Engineer: The target is ComA operon protein 2 from Actinomycetota.

Target sequence: MEIDPKNFPRDGFLELLGVEVIDLTPERCEVRLEINDTHHQPYGIVHGGVYCTLAESAASVGAVMAIGGKPAVGMSNHTDFLRSMREGTITAVATPIHVGRSSQLWEVDMTDQEGRKVAQSKVRLFNLPDGVAD

Starting nanobody: QVQLVESGGGLVQAGGSLRLSCAASGLKFVLYNMGWFRQAPGKEREFVAAIILGGITLYADSVKGRFTISRDNSKNTQYLQMNSLKPEDTAVYYCAAVNLLRRFREERIDYWGQGTQVTVSS

Folding the sequences together gives this model.
Amino acid sequence: MEIDPKNFPRDGFLELLGVEVIDLTPERCEVRLEINDTHHQPYGIVHGGVYCTLAESAASVGAVMAIGGKPAVGMSNHTDFLRSMREGTITAVATPIHVGRSSQLWEVDMTDQEGRKVAQSKVRLFNLPDGVAD
Amino acid sequence: QVQLVESGGGLVQAGGSLRLSCAASGLKFVLYNMGWFRQAPGKEREFVAAIILGGITLYADSVKGRFTISRDNSKNTQYLQMNSLKPEDTAVYYCAAVNLLRRFREERIDYWGQGTQVTVSS
């Protein structure tokens, strides 16, 4: 895969939101987000899309690691919003349900800074064939 | 305390090879995209190579086909194999690390090494 030699001249979506990986093994990926104004929907609670993004990010990283660091891409993201938030920290933990030859299914549990469950997701990913990212 | 320590620099004749290593401590290595920048005297620091999420490797046009980046998570170390070296490759080479979910951009690097000198003579 060939990419511009300046190599990302500007911030991407995850930099703009402030999403970070804070723990990673082949069986678990943990990401975190400190809530600020850019995460709010117009009436001041965290936008549902923020939870979807956290789930996608955690599951994608986990899925790549589960197949030896090879690329995988998202196919579907189903997120349930369980408790609203205005401020604090969202922690998303992705764990595998199924790691197959061609696809994966991951579960993502999201909690607030007090450990209360705020969202839950299932994310399906497609394992890219050898040579596609080449 | 996070440390990135480069090694493997030195003096080499044009056409020769060097292998740079960067050993990391005080951080969880698997959480980071890794790469290299370099700075020649009187010039701005420039991107050289990176290895990012998914095993994707990125190279500056000036080094493509000659340099190869790799990493070994079990040793908390990344490597830059530099072949067919030219006098223009003379610079201080800096190891760099950024969170796995961040693009590998100079302005966003979380940790820098101290640098190792590479000098390529005619």

All structures and outcomes here are computed predictions, so real binding may differ.

Rate changing the binder's L to I at position 31, L to M at 53 and L to T at 101.

Analyst: Beneficial, by prediction, and this variant becomes the template. In CDR3, T101 gives up the target's V21 and S57 but adds a hydrogen bond to its V19 backbone, which may anchor the loop. I31 in CDR1 still lies against target V21 to L24, and M53 in CDR2 against target V61 and V64. No single change can be credited.

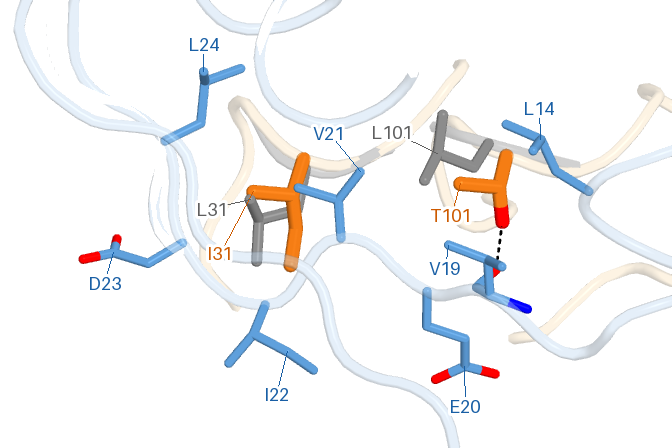
L to T at position 101 and L to I at 31, old side chains gray and new orange, with target L14 and V19 to L24 in blue. Only one of the repeated predictions is pictured each time, with dashes for its possible hydrogen bonds; the text follows the consensus of the predictions, so the two can differ.

Engineer: Predict how G to N at position 54, F to R at 104 and R to N at 108 affect engagement.

Analyst: Far weaker predicted engagement, with no reliable placement on the target. Binder G54 and F104 made only glancing contact, but R108 formed salt bridges with target D11 and E15, which neutral asparagine cannot replace.

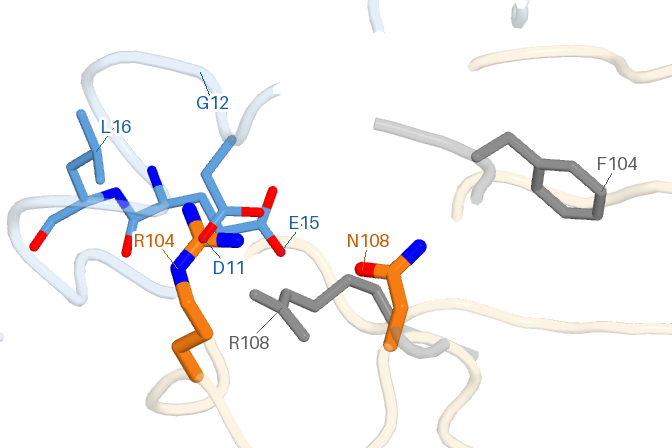
R to N at position 108 and F to R at 104, overlaid on the template's pose near target D11 and E15.

Engineer: Are I to G at position 31 and R to N at 103 tolerated without loss of affinity?

Analyst: No, predicted affinity falls sharply, and the docking becomes uncertain. Glycine removes the side chain covering target V21 to L24. Asparagine may be too short to copy R103, which touched target F8 and G12 and bonded to its R10 backbone.

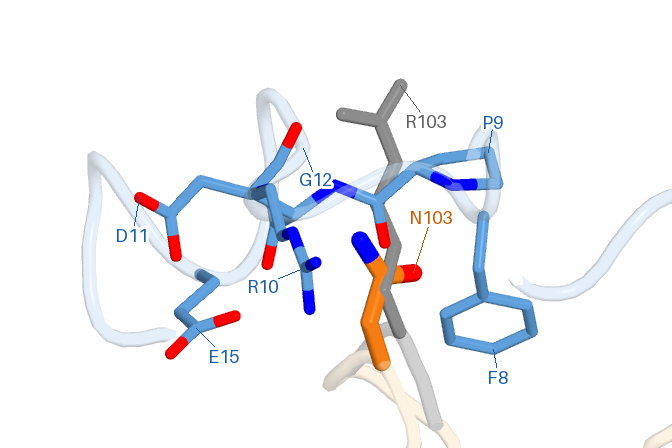
R to N at position 103, with target F8 to G12.

Engineer: Do V to L at position 30 and N to G at 99 make a better or a worse binder?

Analyst: A much worse one, as modelled. Binder residue 30 trades target L24 for M65. G99 loses asparagine's contact with target E20 and V21 and its hydrogen bond to the V21 backbone. Binder I31 and T101 also lose contact, suggesting the whole patch loosens.

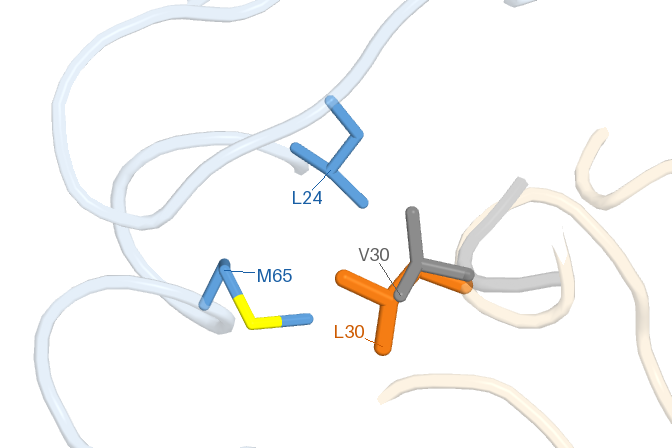
V to L at position 30, with target L24 and M65.

Engineer: Is the variant with I to A at position 56 and R to L at 102 a poorer binder than the template?

Analyst: Yes, it is predicted to be far poorer. L102 still touches target E15 but forfeits the salt bridge to E20, leaving a greasy group beside acidic residues. A56 loses a faint contact with target I3, and the binder's hold on the target's N-terminal stretch thins.

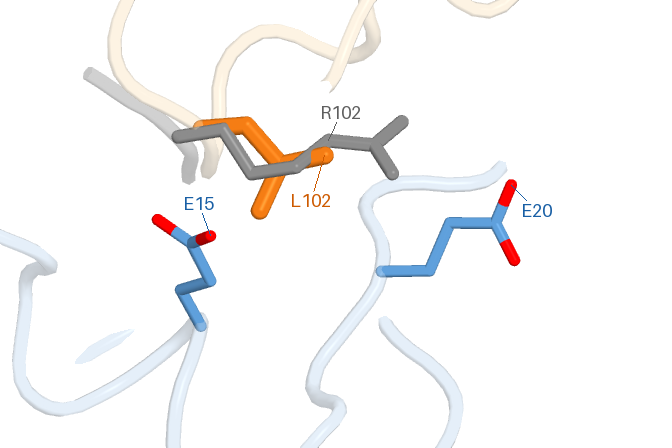
R to L at position 102, with target E15 and E20.

Engineer: Rate V to N at position 30 with R to Q at 102.

Analyst: Very harmful, by prediction. N30 swaps packing against target L24 for a hydrogen bond to its backbone. Q102 loses the salt bridge to target E20, and binder R108 loses its bridge to target E15. Polarity without charge may not suffice here.

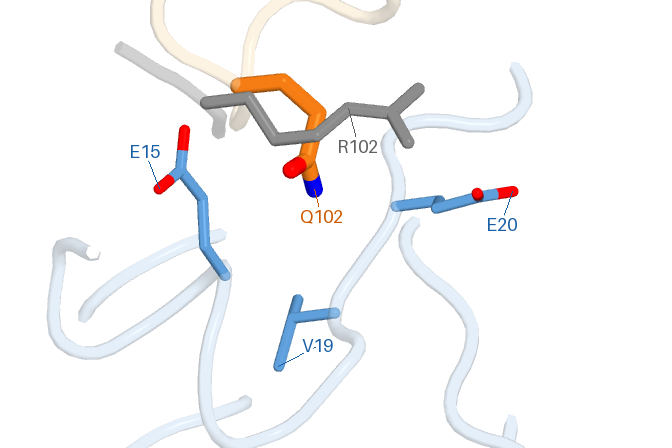
R to Q at position 102, with target E15, V19 and E20.

Engineer: What do I to Q at position 31 and G to R at 54 do to engagement?

Analyst: It is expected to be far weaker, and no convincing complex emerges. Q31 brings a polar amide to the largely hydrophobic target stretch V21 to L24, while R54 may crowd target V64 and G69.

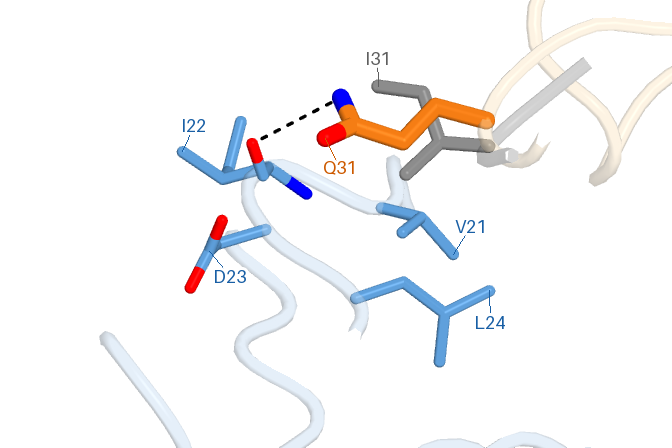
I to Q at position 31, with target V21 to L24.

Engineer: Are M to L at position 53 and L to F at 58 tolerated?

Analyst: Yes, with predicted affinity about unchanged, so the template stays. L53 meets target V61 and V64 just as methionine does. F58 keeps target I3 and also reaches P5, without evident benefit.

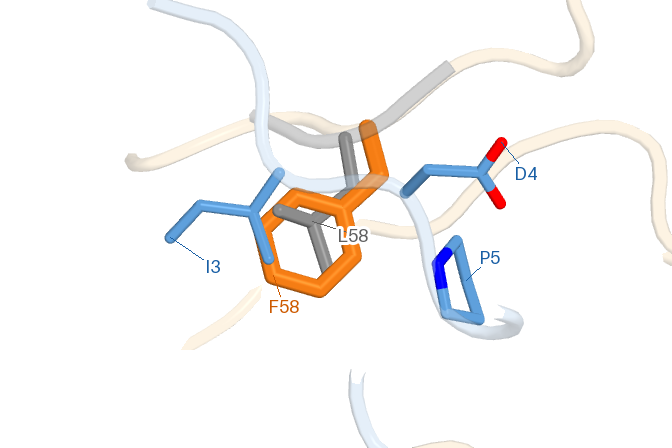
L to F at position 58, with target I3 to P5.

Engineer: Is the binder better or worse with N to Q at position 99 and R to S at 102?

Analyst: Worse, as modelled. Q99 keeps the hydrogen bond to the target's V21 backbone but no longer nestles against E20 and V21, perhaps because it is longer. S102 keeps touching target E15 but loses the salt bridge to E20.

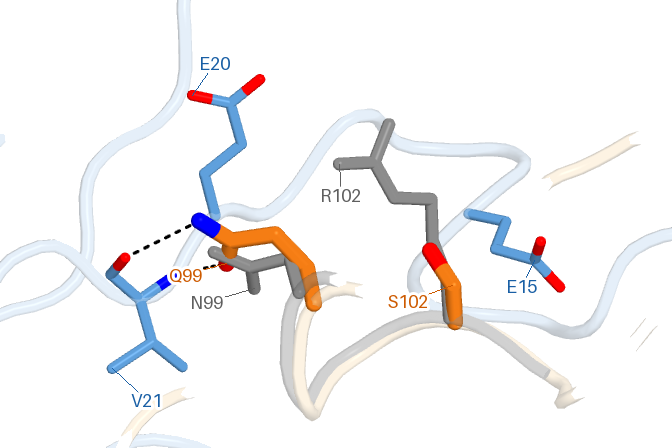
N to Q at position 99 and R to S at 102, with target E15, E20 and V21.

Engineer: Do M to L at position 53 and R to K at 102 give a poorer binder?

Analyst: No, a better one is predicted, and it becomes the template. L53 retains target V61 and V64. K102 touches target E15 without the E20 salt bridge, so the contacts don't explain the gain. Unlike leucine, glutamine and serine, lysine stays positive, suggesting that charge matters more than that particular bridge.

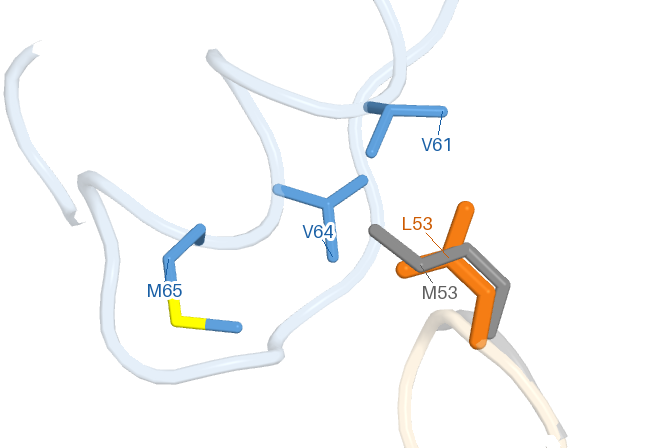
M to L at position 53, with target V61, V64 and M65.

Engineer: Rate V to K at position 30 with N to I at 99.

Analyst: Severely harmful, by prediction, with no dependable binding arrangement. Lysine puts a charge where valine met the target's hydrophobic L24 and M65, and isoleucine's side chain cannot hydrogen bond to its V21 backbone.

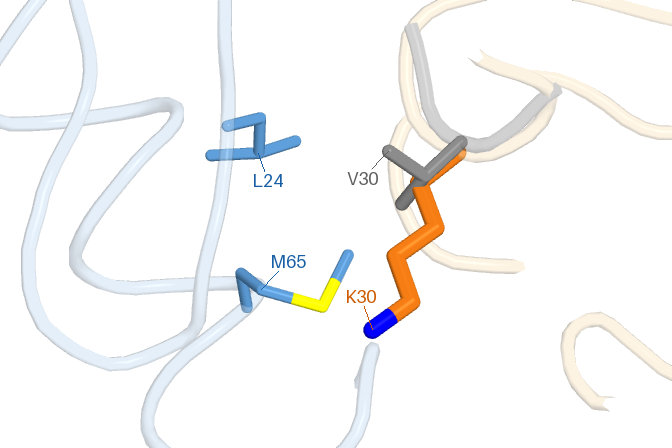
V to K at position 30, overlaid on the template's pose near target L24 and M65.

Engineer: Predict the consequence of G to Q at position 55 and N to R at 99.

Analyst: Much weaker computed engagement, with the binder's position unresolved. G55 only grazed target G69, whereas N99 fitted against target E20 and V21. Arginine may be too long for that spot, despite its complementary charge.

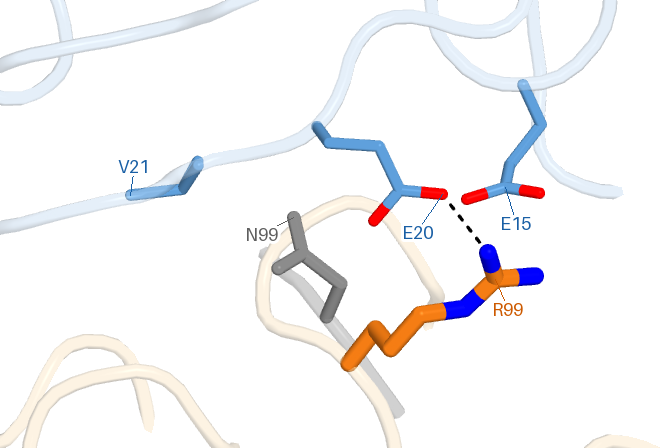
N to R at position 99, with target E15, E20 and V21.

Engineer: Are L to G at position 58 and F to I at 104 tolerated?

Analyst: Yes, and predicted affinity even improves, making this the template. G58 gives up leucine's packing against target I3 and P5, but the binder's framework F47 gains target I3 and D4. Binder D61 also escapes a like-charge approach to target D4. Removing bulk may let this segment settle, although I104, which skims target P5 as phenylalanine did, could contribute.

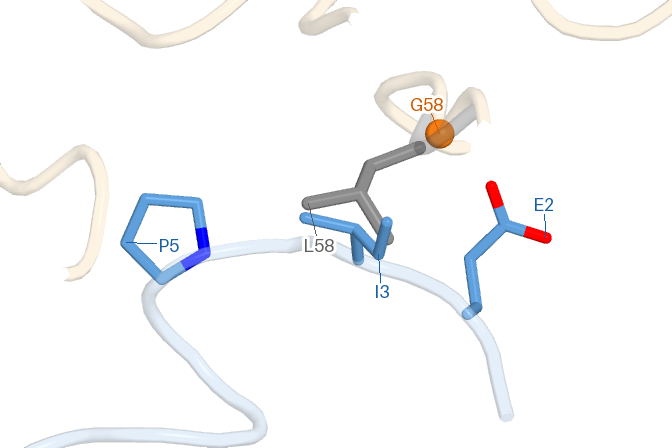
L to G at position 58, with target E2, I3 and P5.

Engineer: Do I to V at position 52 and T to R at 101 make the binder better or worse?

Analyst: Far worse, as modelled. R101 keeps target L14 and V19 and trades E20 for V21, but loses the V19 backbone hydrogen bond. V52 shifts from target I3 to F8, and binder F47 lets go of target I3 and D4.

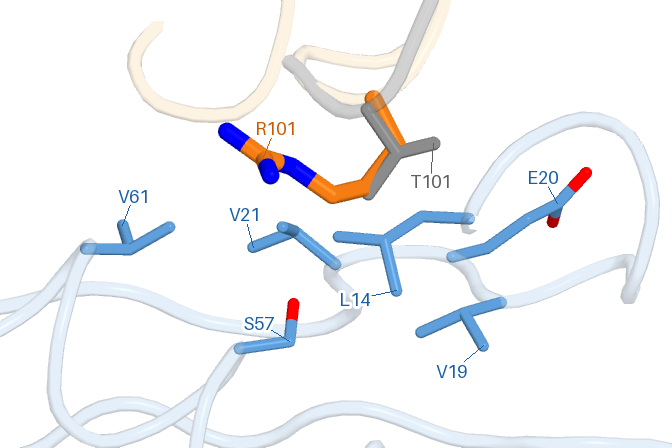
T to R at position 101, with target L14 and V19 to V21.

Engineer: Is the variant with N to Y at position 99 and K to Y at 102 poorer than the template?

Analyst: Yes, far poorer by prediction, with no trustworthy fit. A ring at 99 probably cannot reproduce asparagine's bond to target V21, and Y102 removes the positive charge beside target E15.

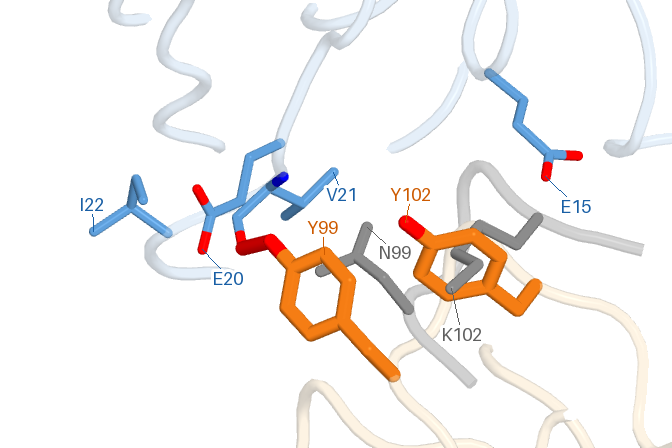
N to Y at position 99 and K to Y at 102, with target E15 and E20 to I22.

Engineer: Rate G to E at position 54, G to N at 58 and T to D at 101.

Analyst: Strongly harmful, by prediction, leaving the binding mode unclear. Aspartate replaces the threonine bonded to target V19 and may repel nearby E20. E54 and N58 add bulk where glycines brushed target V64 and I3, respectively, so the cause may be shared.

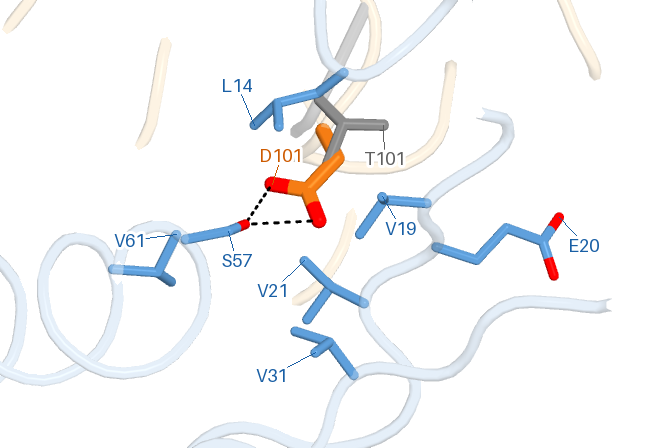
T to D at position 101, with target L14 and V19 to V21.

Engineer: Which design is best overall?

Analyst: The current template, predicted to bind far better than the start. It carries L to I at position 31, L to G at 58, L to T at 101, R to K at 102 and F to I at 104, with position 53 back to leucine.

Final sequence: QVQLVESGGGLVQAGGSLRLSCAASGLKFVIYNMGWFRQAPGKEREFVAAIILGGITGYADSVKGRFTISRDNSKNTQYLQMNSLKPEDTAVYYCAAVNLTKRIREERIDYWGQGTQVTVSS

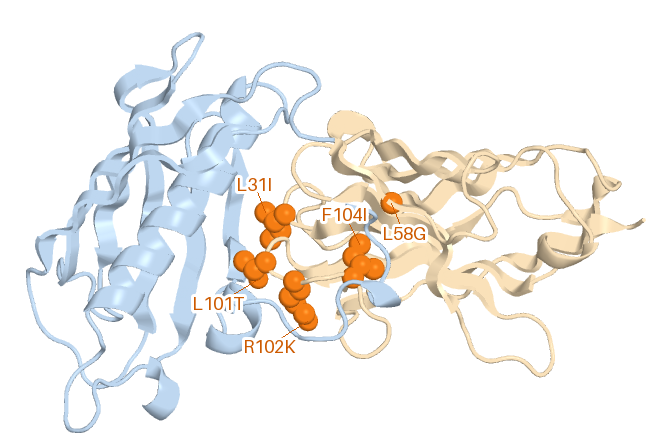
The final complex, target pale blue and binder pale orange, with side chains that differ from the start as orange spheres.

Engineer: What does this target want from a binder?

Analyst: The predictions favor compact polar side chains, N99 and T101, that hydrogen bond to the target backbone at V21 and V19. They favor hydrophobic V30 and I31 along target V21 to L24, leucine or methionine at 53 against target V61 and V64, and F47 and I52 around target I3, with glycine leaving room at 58. Positive K102, R103, R105 and R108 suit the acidic region around target D11 and E15.

Because changes come in groups, individual roles are inferences. Still, the predictions argue against replacing binder N99, removing charge at 102, 103 or 108, charging 101, putting polar residues at 30 or 31, or enlarging G54.